Mutating an antibody Fv against MutT

The target was the mutator protein MutT from Hyphomicrobiales: MPGIGTFPVVGVMALVVQDQRILMVRRTKAPDAGRWSFPAGKVELGEAIEAAALRELFEETRVRAAVCGITVVTDAITRSSSGAVQSHFAIFGALCQWAGGEPVAGDDATEARWISSAEMRSLDLALAFDVAGLAHAALAASLCG

The starting Fv, numbered sequentially along its heavy (H:) and light (L:) chains, was: VH: EVQLQQSGAELVKPGASVKLSCTASGFTYTNYAIHWVKQRPEKGLEWIGRINPNNGNTKYDPKFQDKATITADTSSNTAYLQLSSLTSEDTAVYYCAGEINSYFEYWGQGTTLTVSS VL: DIQMTQSPASLSASVGETVTITCRASGNIKGNLAWYQQKQGKSPQLLVYNTDDLDDGVPSRFSGSGSGTQYSLKINSLQPEDFGSYYCQHYLDPPYTFGGGTKLEIK

Predicted structure:
């Protein structure tokens, strides 16, 4: 069964900061295909939220990090032209401090890069939620310190 | 309900410029891209470009990069398509389309532009 | 840039027939493909997104399929309201190009 139906699907994303940059990935599939966002995915049955964030981070970028805390709860909701809900993700964002690994862009067109605030202004950011706002908030935080 | 209302038909002379508008209402989301699509009489759809109104980021098909300028005014929820140095090849219906999830769920009614001497 | 080659350009069929329209992308678009229907004098309307997901309110006689560079829209048991023009479009990377269209006419 897909994550679309009667209930929201639980998602996670990793907000990984290092040296005044945040780790971003370029999405390869809708929603927001070709646009920049954070490493993210679904929480699996029996999986703790923080573990899911770190698993998705490593799977998508090969980066390792330490979780500082869950700092974001947001929604990504899509609707048809008649107003019917097509999908609903309830997303937990984990603020993370980089702990190792260089981002690896995969052969399947996934890109992963460290992005500064200045660079972010020229990127085509995902539309599903306020990516820029979350990135700026994460960059301003020094929770793991 | 999301609605895209486009400006009315235009009849203009070759060499002029025109600015078409697309006003959105019924939005419940803050991040919403507006795309522009050209359709010449009895021809197919051509993607012109799009704007993300939150940061002004634009992308264009190279065929239109020197012809079209897409802007937005977020305070009025309005996107604009400016076409310059008009020729008969610019005679077409121009659609705006609203996109949240990469595909075009919402379409305006179209604006007919006729370029004639 | 990725180009979409849509075929056939026109198609005549009778009510009750099954038809298939195809699109070929010049590069792998990873399922980032939509189909639109446009009736005479009207704006396009979304039918299928993400290759095979039907938009709300679209009858189940429509189905999309494909992967990589080859995609299809199938219409089972054509109804009078299905005649019009059909366009595919990819949305992997800009430019988000359309196929050339298929005009579906009653035989």
């Amino acid at each position: 069964m897909p994550g679309i139906g009667t209930f929201p699907v639980v998602g996670v994303m990793a907000l990984v900061v290092q040296d005044q940059r945040i780790l971003m990935v370029r999405r390869t599939k809708a929603p927001d295909a070709g646009r920049w966002s954070f490493p993210a995915g679904k929480v699996e049955l029996g999986e703790a939220i923080e573990a899911a964030a770190l698993r998705e981070l490593f799977e998508e970028t090969r980066v390792r990090a330490a979780v500082c805390g869950i700092t974001v709860v947001t929604d990504a909701i899509t609707r048809s032209s008649s107003g019917a809900v097509q999908s609903h993700f309830a997303i937990f964002g984990a603020l993370c401090q980089w702990a190792g690994g260089e981002p690896v862009a995969g052969d399947d067109a996934t890109e992963a890069r460290w992005i500064s605030s200045a660079e972010m202004r020229s990127l085509d950011l995902a539309l599903a939620f306020d990516v820029a706002g979350l990135a700026h908030a994460a960059l301003a935080a020094s929770l793991c310190g | 309900e999301v609605q895209l209302q486009q400006s009315g038909a235009e009849l203009v002379k070759p060499g002029a410029s025109v600015k078409l508008s697309c006003t959105a209402s019924g939005f419940t989301y803050t991040n919403y891209a507006i795309h522009w699509v050209k359709q010449r009489p009895e021809k197919g759809l051509e993607w012109i470009g799009r704007i993300n109104p939150n940061n002004g980021n634009t992308k264009y098909d190279p065929k239109f990069q020197d012809k079209a300028t897409i802007t937005a005014d977020t305070s009025s929820n309005t996107a604009y398509l400016q076409l310059s140095s008009l020729t008969s090849e610019d005679t077409a219906v121009y659609y705006c389309a609203g996109e949240i999830n990469s595909y075009f769920e919402y379409w305006g009614q179209g604006t007919t532009l006729t370029v004639s001497s | 840039d990725i180009q979409m080659t849509q075929s056939p350009a026109s198609l005549s069929a009778s009510v009750g027939e099954t038809v298939t329209i195809t699109c070929r992308a010049s590069g792998n678009i990873k399922g980032n493909l939509a189909w639109y229907q446009q009736k005479q004098g009207k704006s396009p309307q979304l039918l299928v997104y993400n290759t095979d997901d039907l938009d709300d309110g679209v009858p189940s006689r429509f189905s999309g399929s494909g992967s990589g560079t080859q995609y299809s829209l199938k219409i089972n048991s054509l109804q009078p309201e299905d005649f019009g023009s059909y366009y595919c479009q990819h949305y992997l990377d800009p430019p988000y190009t359309f196929g050339g269209g298929t005009k579906l006419e009653i035989k």

All structures and binding outcomes here were computed, and none was tested by experiment.

The first trial, H:Tyr29Phe + H:Ala33Leu + L:Asp55Glu, was compared with the starting design as baseline. H:Tyr29 in CDR-H1 had rested against the target's Arg79 (target residues carry no prefix), H:Ala33 had grazed Arg35 and Leu127, and L:Asp55 in CDR-L2 had hydrogen-bonded to Gln86. Judged against the baseline, the mutations greatly diminished predicted binding. No reliable complex emerged, leaving the cause open.

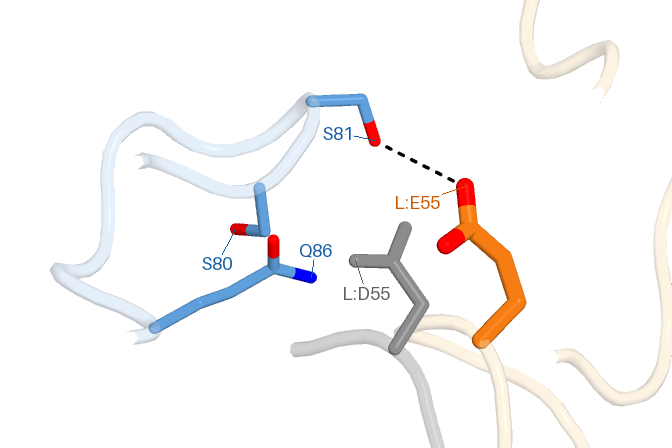
L:Asp55Glu is shown with Ser80, Ser81 and Gln86, with the old side chain gray, the new one orange and target residues blue. These views use one predicted model apiece and draw its polar contacts as dashes; the text follows the consensus of the predictions, so the two can differ.

The second trial made H:Asn57Met + H:Glu99Tyr + L:Tyr49Asn. H:Asn57 in CDR-H2 had contacted Asp124, H:Glu99 in CDR-H3 had formed a salt bridge with Arg35 while lying near the like-charged Asp32, and framework residue L:Tyr49 had leaned on Gln86. Given these mutations, the model expected diminished binding. The pose was uncertain, but neutral tyrosine could not have kept the salt bridge, which may have mattered.

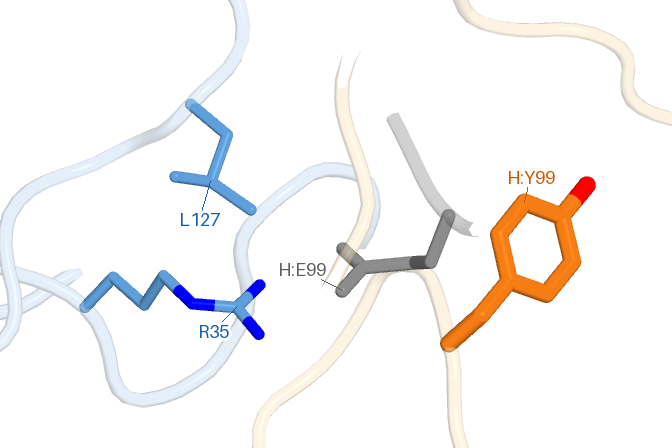
H:Glu99Tyr is shown with Arg35 and Leu127.

The third trial combined L:Tyr49Phe + L:Asp55Ser + L:Asp93Glu. The first two positions had both engaged Gln86, and L:Asp93 in CDR-L3 had formed a salt bridge with Arg26. With this combination, the modelled complex seemed far more loosely bound and had no dependable geometry. Even conservative substitutions may have disturbed polar contacts, which depend on reach as well as chemistry.

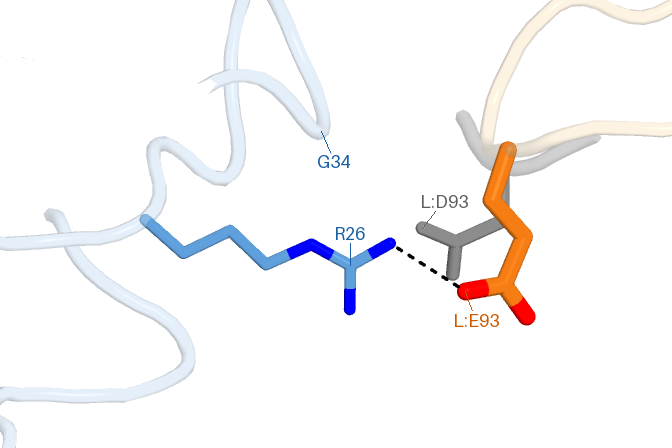
L:Asp93Glu is shown with Arg26 and Gly34.

The fourth trial made H:Asn31Leu + H:Tyr32Phe + H:Asn55Leu. In CDR-H1, H:Asn31 had lain against Leu127, which H:Tyr32 only brushed. H:Asn55 in CDR-H2 had skimmed Arg121, Leu123 and Leu125. Once mutated, the binder was predicted to hold the target more loosely. Its placement was unresolved, but trading polar groups for hydrophobic ones apparently did not pay, despite the nearby leucines.

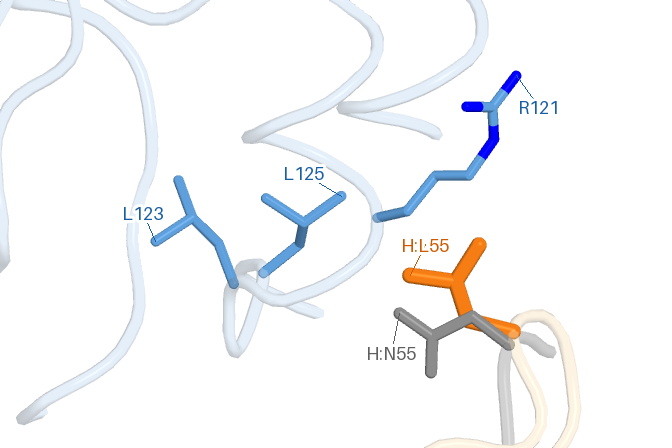
H:Asn55Leu is shown with Arg121, Leu123 and Leu125.

The fifth trial made H:Tyr106Trp + L:Leu92Ile + L:Asp93Phe. H:Tyr106 in CDR-H3 had contacted Ser81, L:Leu92 had lightly touched Thr28, Ala33 and Gly34, and L:Asp93 had paired with Arg26. Relative to the baseline, these mutations reduced predicted binding. There was no trustworthy structure, though losing the charge opposite Arg26 was one plausible cost.

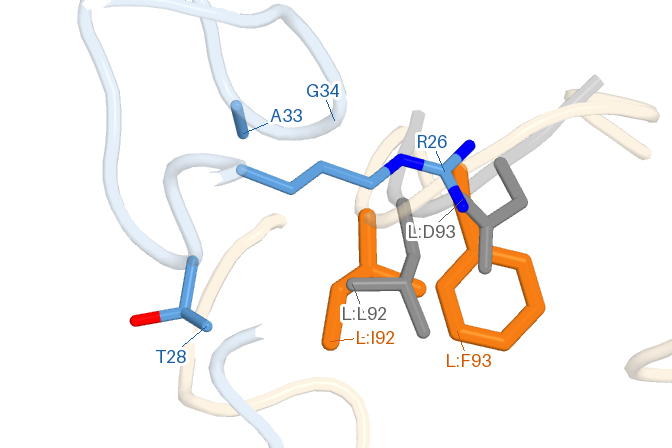
L:Leu92Ile + L:Asp93Phe is shown with Arg26, Thr28, Ala33 and Gly34.

The sixth trial repeated H:Tyr29Phe + H:Ala33Leu, now with H:Ile100Thr. The first two had bordered Arg79, Arg35 and Leu127, while H:Ile100 in CDR-H3 had grazed Asp32 and Leu127. For this variant, the model expected weaker binding and found no convincing pose. The repeated pair came under suspicion, perhaps because leucine crowded a space suited to alanine.

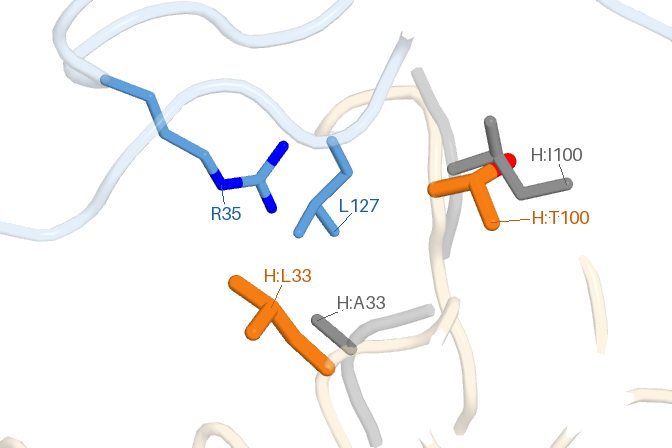
H:Ala33Leu + H:Ile100Thr is shown with Arg35 and Leu127.

The seventh trial made H:Arg50Lys + H:Glu99Phe + L:Asn32Pro. H:Arg50 in CDR-H2 had formed a salt bridge with Asp124, close to the like-charged Arg35, itself paired with H:Glu99. L:Asn32 in CDR-L1 had hydrogen-bonded to the backbone of Thr28 and Ala30. With these changes, the predicted complex seemed much looser and its arrangement was unclear. Phenylalanine has no charge and proline no hydrogen-bonding side chain, so several anchors probably went together.

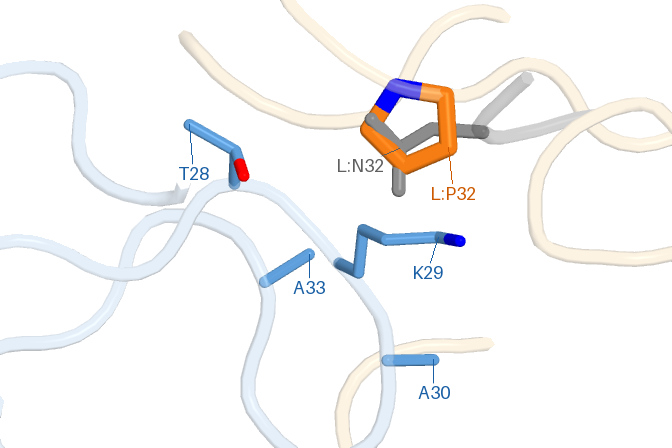
L:Asn32Pro is shown with Thr28, Lys29, Ala30 and Ala33.

The eighth trial made H:Asn101Trp + H:Ser102Met + L:Tyr49Ser. In CDR-H3, H:Asn101 had met Thr78, and H:Ser102 had hydrogen-bonded to the backbone of Asp32 and the target's Ala33. L:Tyr49 had sat against Gln86. Thus altered, the binder was predicted to bind far more loosely, in no well-defined position. Methionine lacks serine's hydroxyl and may have been too large so near the target backbone.

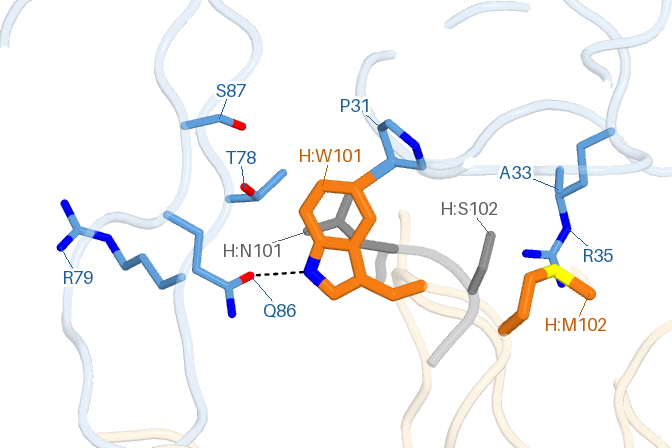
H:Asn101Trp + H:Ser102Met is shown with the target's Pro31, Ala33, Arg35, Thr78, Arg79, Gln86 and Ser87.

The ninth trial made H:Asn54Lys + H:Asn101Arg + L:Lys30Tyr. H:Asn54 in CDR-H2 had had no steady contact, H:Asn101 had met Thr78, and L:Lys30 in CDR-L1 had brushed Thr28, Lys29, Asp108 and Ala109. Against the baseline, the mutations improved predicted binding, and all were carried forward. H:Arg101 kept Thr78, reached Pro31 and hydrogen-bonded to Gln86, while H:Lys54 grazed Asp130 and L:Tyr30 stayed peripheral. Elsewhere, H:Asn57 lost Asp124, H:Tyr103 its bond to Gln86, and H:Glu105 its contact with Ser80. Arginine's long stem and polar tip plausibly suited this mixed surface, although its contribution was not isolated.

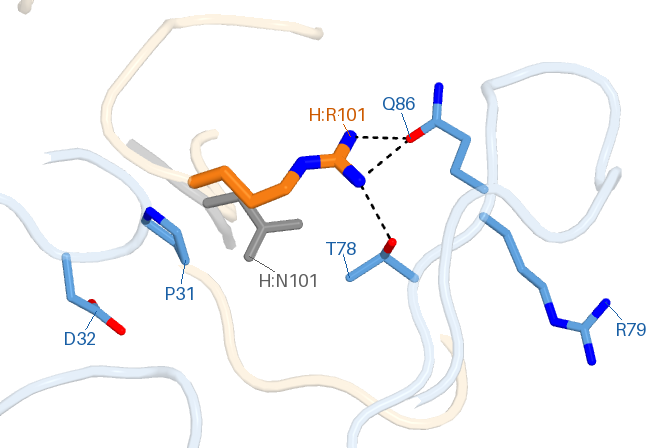
H:Asn101Arg is shown with Pro31, Asp32, Thr78, Arg79 and Gln86.

The tenth trial added H:Phe104Leu + L:Asp55Glu + L:Tyr96Trp. In the new baseline, neither H:Phe104 in CDR-H3 nor L:Asp55 had touched the target consistently, and L:Tyr96 in CDR-L3 had skimmed Arg35 and Asp124. Given this set, the model expected improved binding, and it became the baseline. L:Glu55 just reached Ser81, and the other two had no lasting contact. L:Leu92 settled against Thr28, while H:Arg101 lost Pro31. These contacts did not explain the gain. L:Asp55Glu had also appeared in the first trial, showing that a poor combination need not condemn each member.

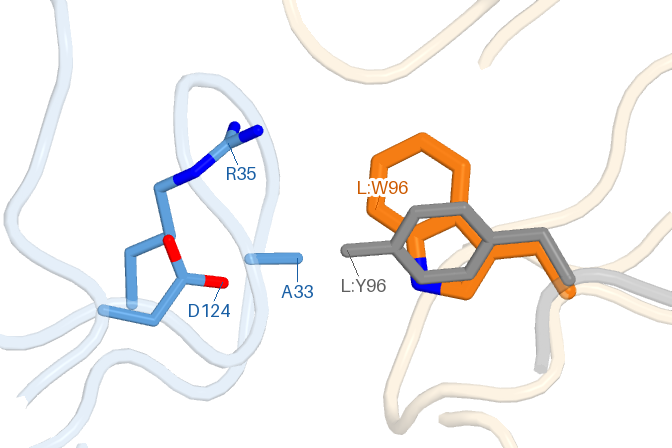
L:Tyr96Trp is shown with the target's Ala33, Arg35 and Asp124.

The eleventh trial made L:Tyr30Lys + L:Tyr91Phe + L:Asp93Arg. L:Tyr30 had by now come to rest on Thr28, L:Tyr91 in CDR-L3 had grazed the target's Ala30 and Ala33, and L:Asp93 still paired with Arg26. With these mutations, the modelled complex seemed more loosely bound. L:Lys30 and L:Phe91 kept similar contacts, and L:Leu92 gained a backbone hydrogen bond with Gly34. L:Arg93, however, lay against Arg26 without a salt bridge, so repulsion replacing attraction was the likeliest cause.

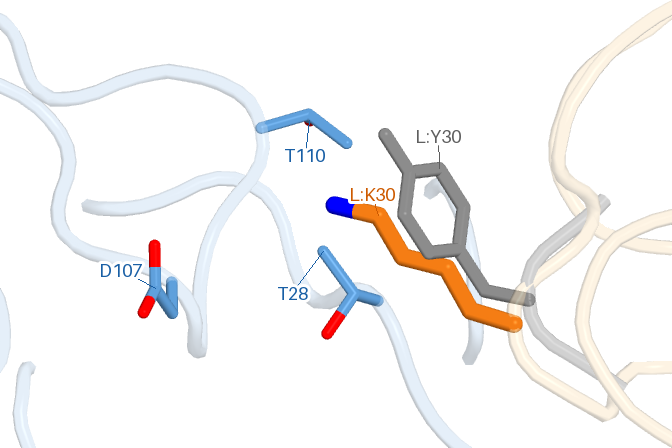
L:Tyr30Lys is shown with Thr28, Asp107 and Thr110.

The twelfth trial made H:Ala33Met + H:Arg101Leu + L:Asp56Tyr. H:Ala33 had brushed Arg35 and Leu127, H:Arg101 had contacted Thr78 and hydrogen-bonded to Gln86, and L:Asp56 in CDR-L2 had nestled against Ser80 with a hydrogen bond. Once these were introduced, the binder was predicted to bind much more weakly, without a credible pose. Leucine could not supply arginine's hydrogen bond, and enlarging H:Ala33 may again have caused crowding.

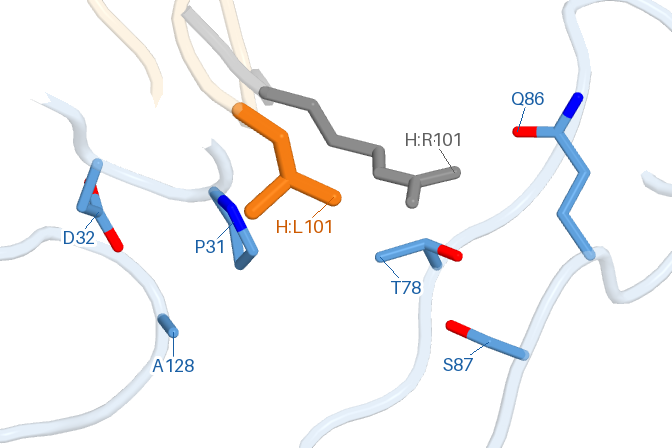
H:Arg101Leu is shown with Pro31, Asp32, Thr78, Gln86, Ser87 and Ala128.

The thirteenth trial made H:Tyr29Trp + H:Asn31Val + H:Arg101Leu. H:Tyr29 no longer had a steady partner, H:Asn31 had contacted Leu127 and hydrogen-bonded to its backbone, and H:Arg101 had engaged Thr78 and Gln86. Compared with the baseline, the mutations sharply diminished predicted binding. No pose could be trusted, but valine and leucine both removed hydrogen-bonding groups, a plausible penalty.

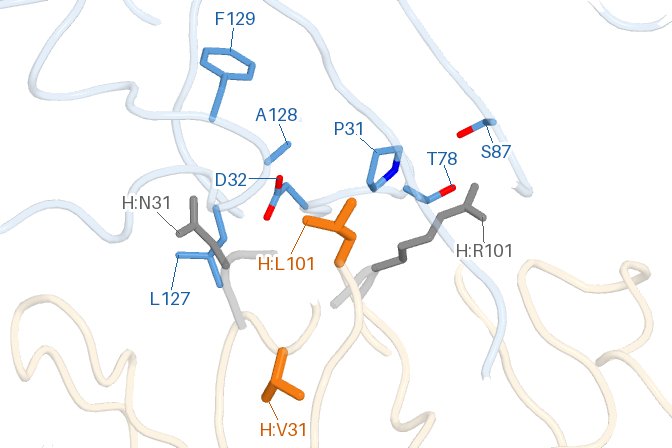
H:Arg101Leu + H:Asn31Val is shown with Pro31, Asp32, Thr78, Ser87, Leu127, Ala128 and Phe129.

The fourteenth trial made H:Asn55Thr + H:Ile100Pro + L:Pro94Val. H:Asn55 had had no persistent contact, H:Ile100 had grazed Leu127, and L:Pro94 in CDR-L3 had grazed Arg26. Given these mutations, the model expected stronger binding, and they entered the baseline. H:Pro100 lightly touched Thr78 and Leu127, while the other two had no steady partner. Neighboring H:Arg101 gained Pro31, Ala128 and a hydrogen bond to the Ile77 backbone, giving up its bond to Gln86. H:Asn31 and L:Asp56 lost their hydrogen bonds to Leu127 and Ser80. Proline restricts the backbone and may have reseated the arginine, though it was never tested alone.

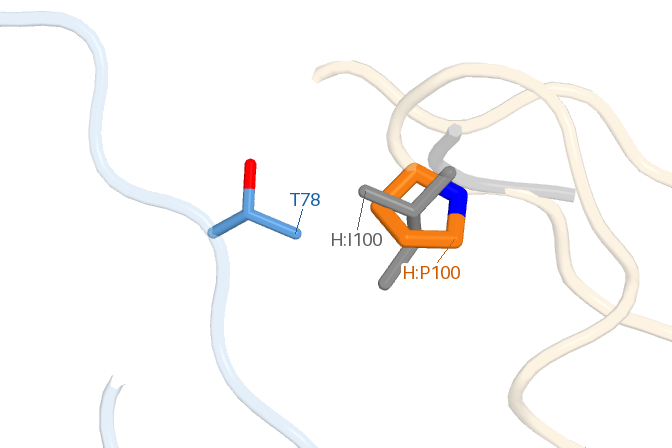
H:Ile100Pro is shown with Thr78.

The fifteenth trial made H:Arg50Glu + H:Ser102Ile + L:Asp93Glu. H:Arg50 and L:Asp93 had paired with Asp124 and Arg26, and H:Ser102 had bonded to the target backbone at Asp32 and Ala33. With this set, the predicted complex seemed far looser and could not be reliably placed. H:Glu50 would probably have repelled Asp124, and isoleucine had no hydroxyl to offer the backbone.

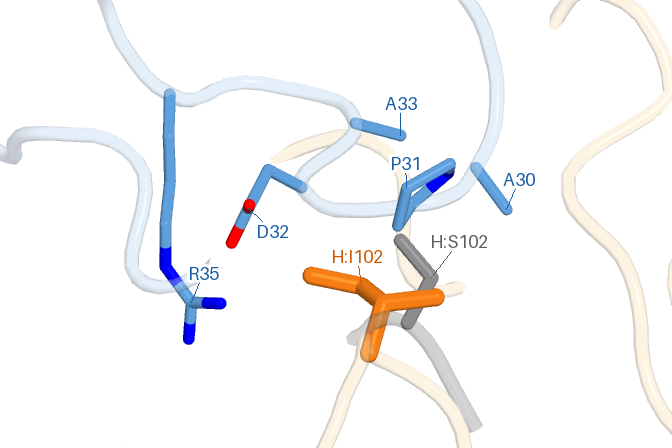
H:Ser102Ile is shown with the target's Ala30, Pro31, Asp32, Ala33 and Arg35.

The best design came from the fourteenth trial, with a confidently modelled interface and far better predicted binding than the start. It carried H:Asn54Lys + H:Asn55Thr + H:Ile100Pro + H:Asn101Arg + H:Phe104Leu + L:Lys30Tyr + L:Asp55Glu + L:Pro94Val + L:Tyr96Trp.

Its sequence was: VH: EVQLQQSGAELVKPGASVKLSCTASGFTYTNYAIHWVKQRPEKGLEWIGRINPKTGNTKYDPKFQDKATITADTSSNTAYLQLSSLTSEDTAVYYCAGEPRSYLEYWGQGTTLTVSS VL: DIQMTQSPASLSASVGETVTITCRASGNIYGNLAWYQQKQGKSPQLLVYNTDDLEDGVPSRFSGSGSGTQYSLKINSLQPEDFGSYYCQHYLDVPWTFGGGTKLEIK

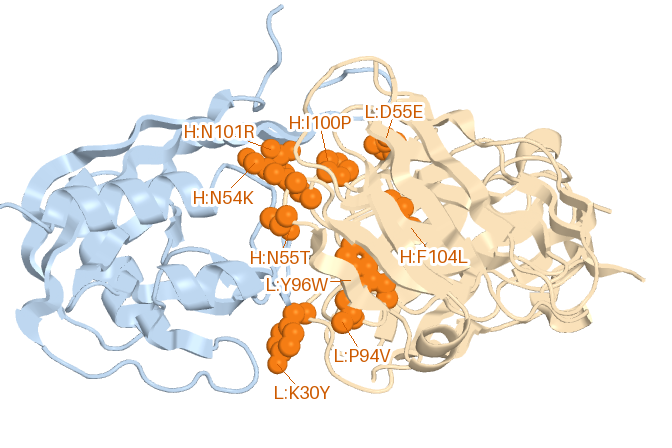
The final complex is shown with the target pale blue, the binder pale orange and side chains that differ from the start as orange spheres.

For this target, the predictions favored complementary charges: L:Asp93 opposite Arg26, H:Glu99 opposite Arg35, and H:Arg50 opposite Asp124. They favored small polar side chains, H:Ser102 and L:Asn32, against the backbone of the target's Thr28 to Ala33 loop, with L:Tyr30 and L:Leu92 covering Thr28. Long, polar-tipped H:Arg101, following H:Pro100, spanned Pro31, Ile77 and Ala128, while H:Asn31 met Leu127. The stretch from Ser80 to Gln86 suited tyrosines and acids: H:Tyr103, H:Glu105, H:Tyr106, L:Tyr49, L:Glu55 and L:Asp56.

The predictions disfavored removing or reversing the paired charges, replacing hydrogen-bonding residues at the interface with hydrophobic ones, enlarging H:Ala33, and substituting L:Tyr49. Even the charge-preserving H:Arg50Lys and L:Asp93Glu appeared only in poorer designs. Because mutations always came in groups, each of these preferences remained an inference.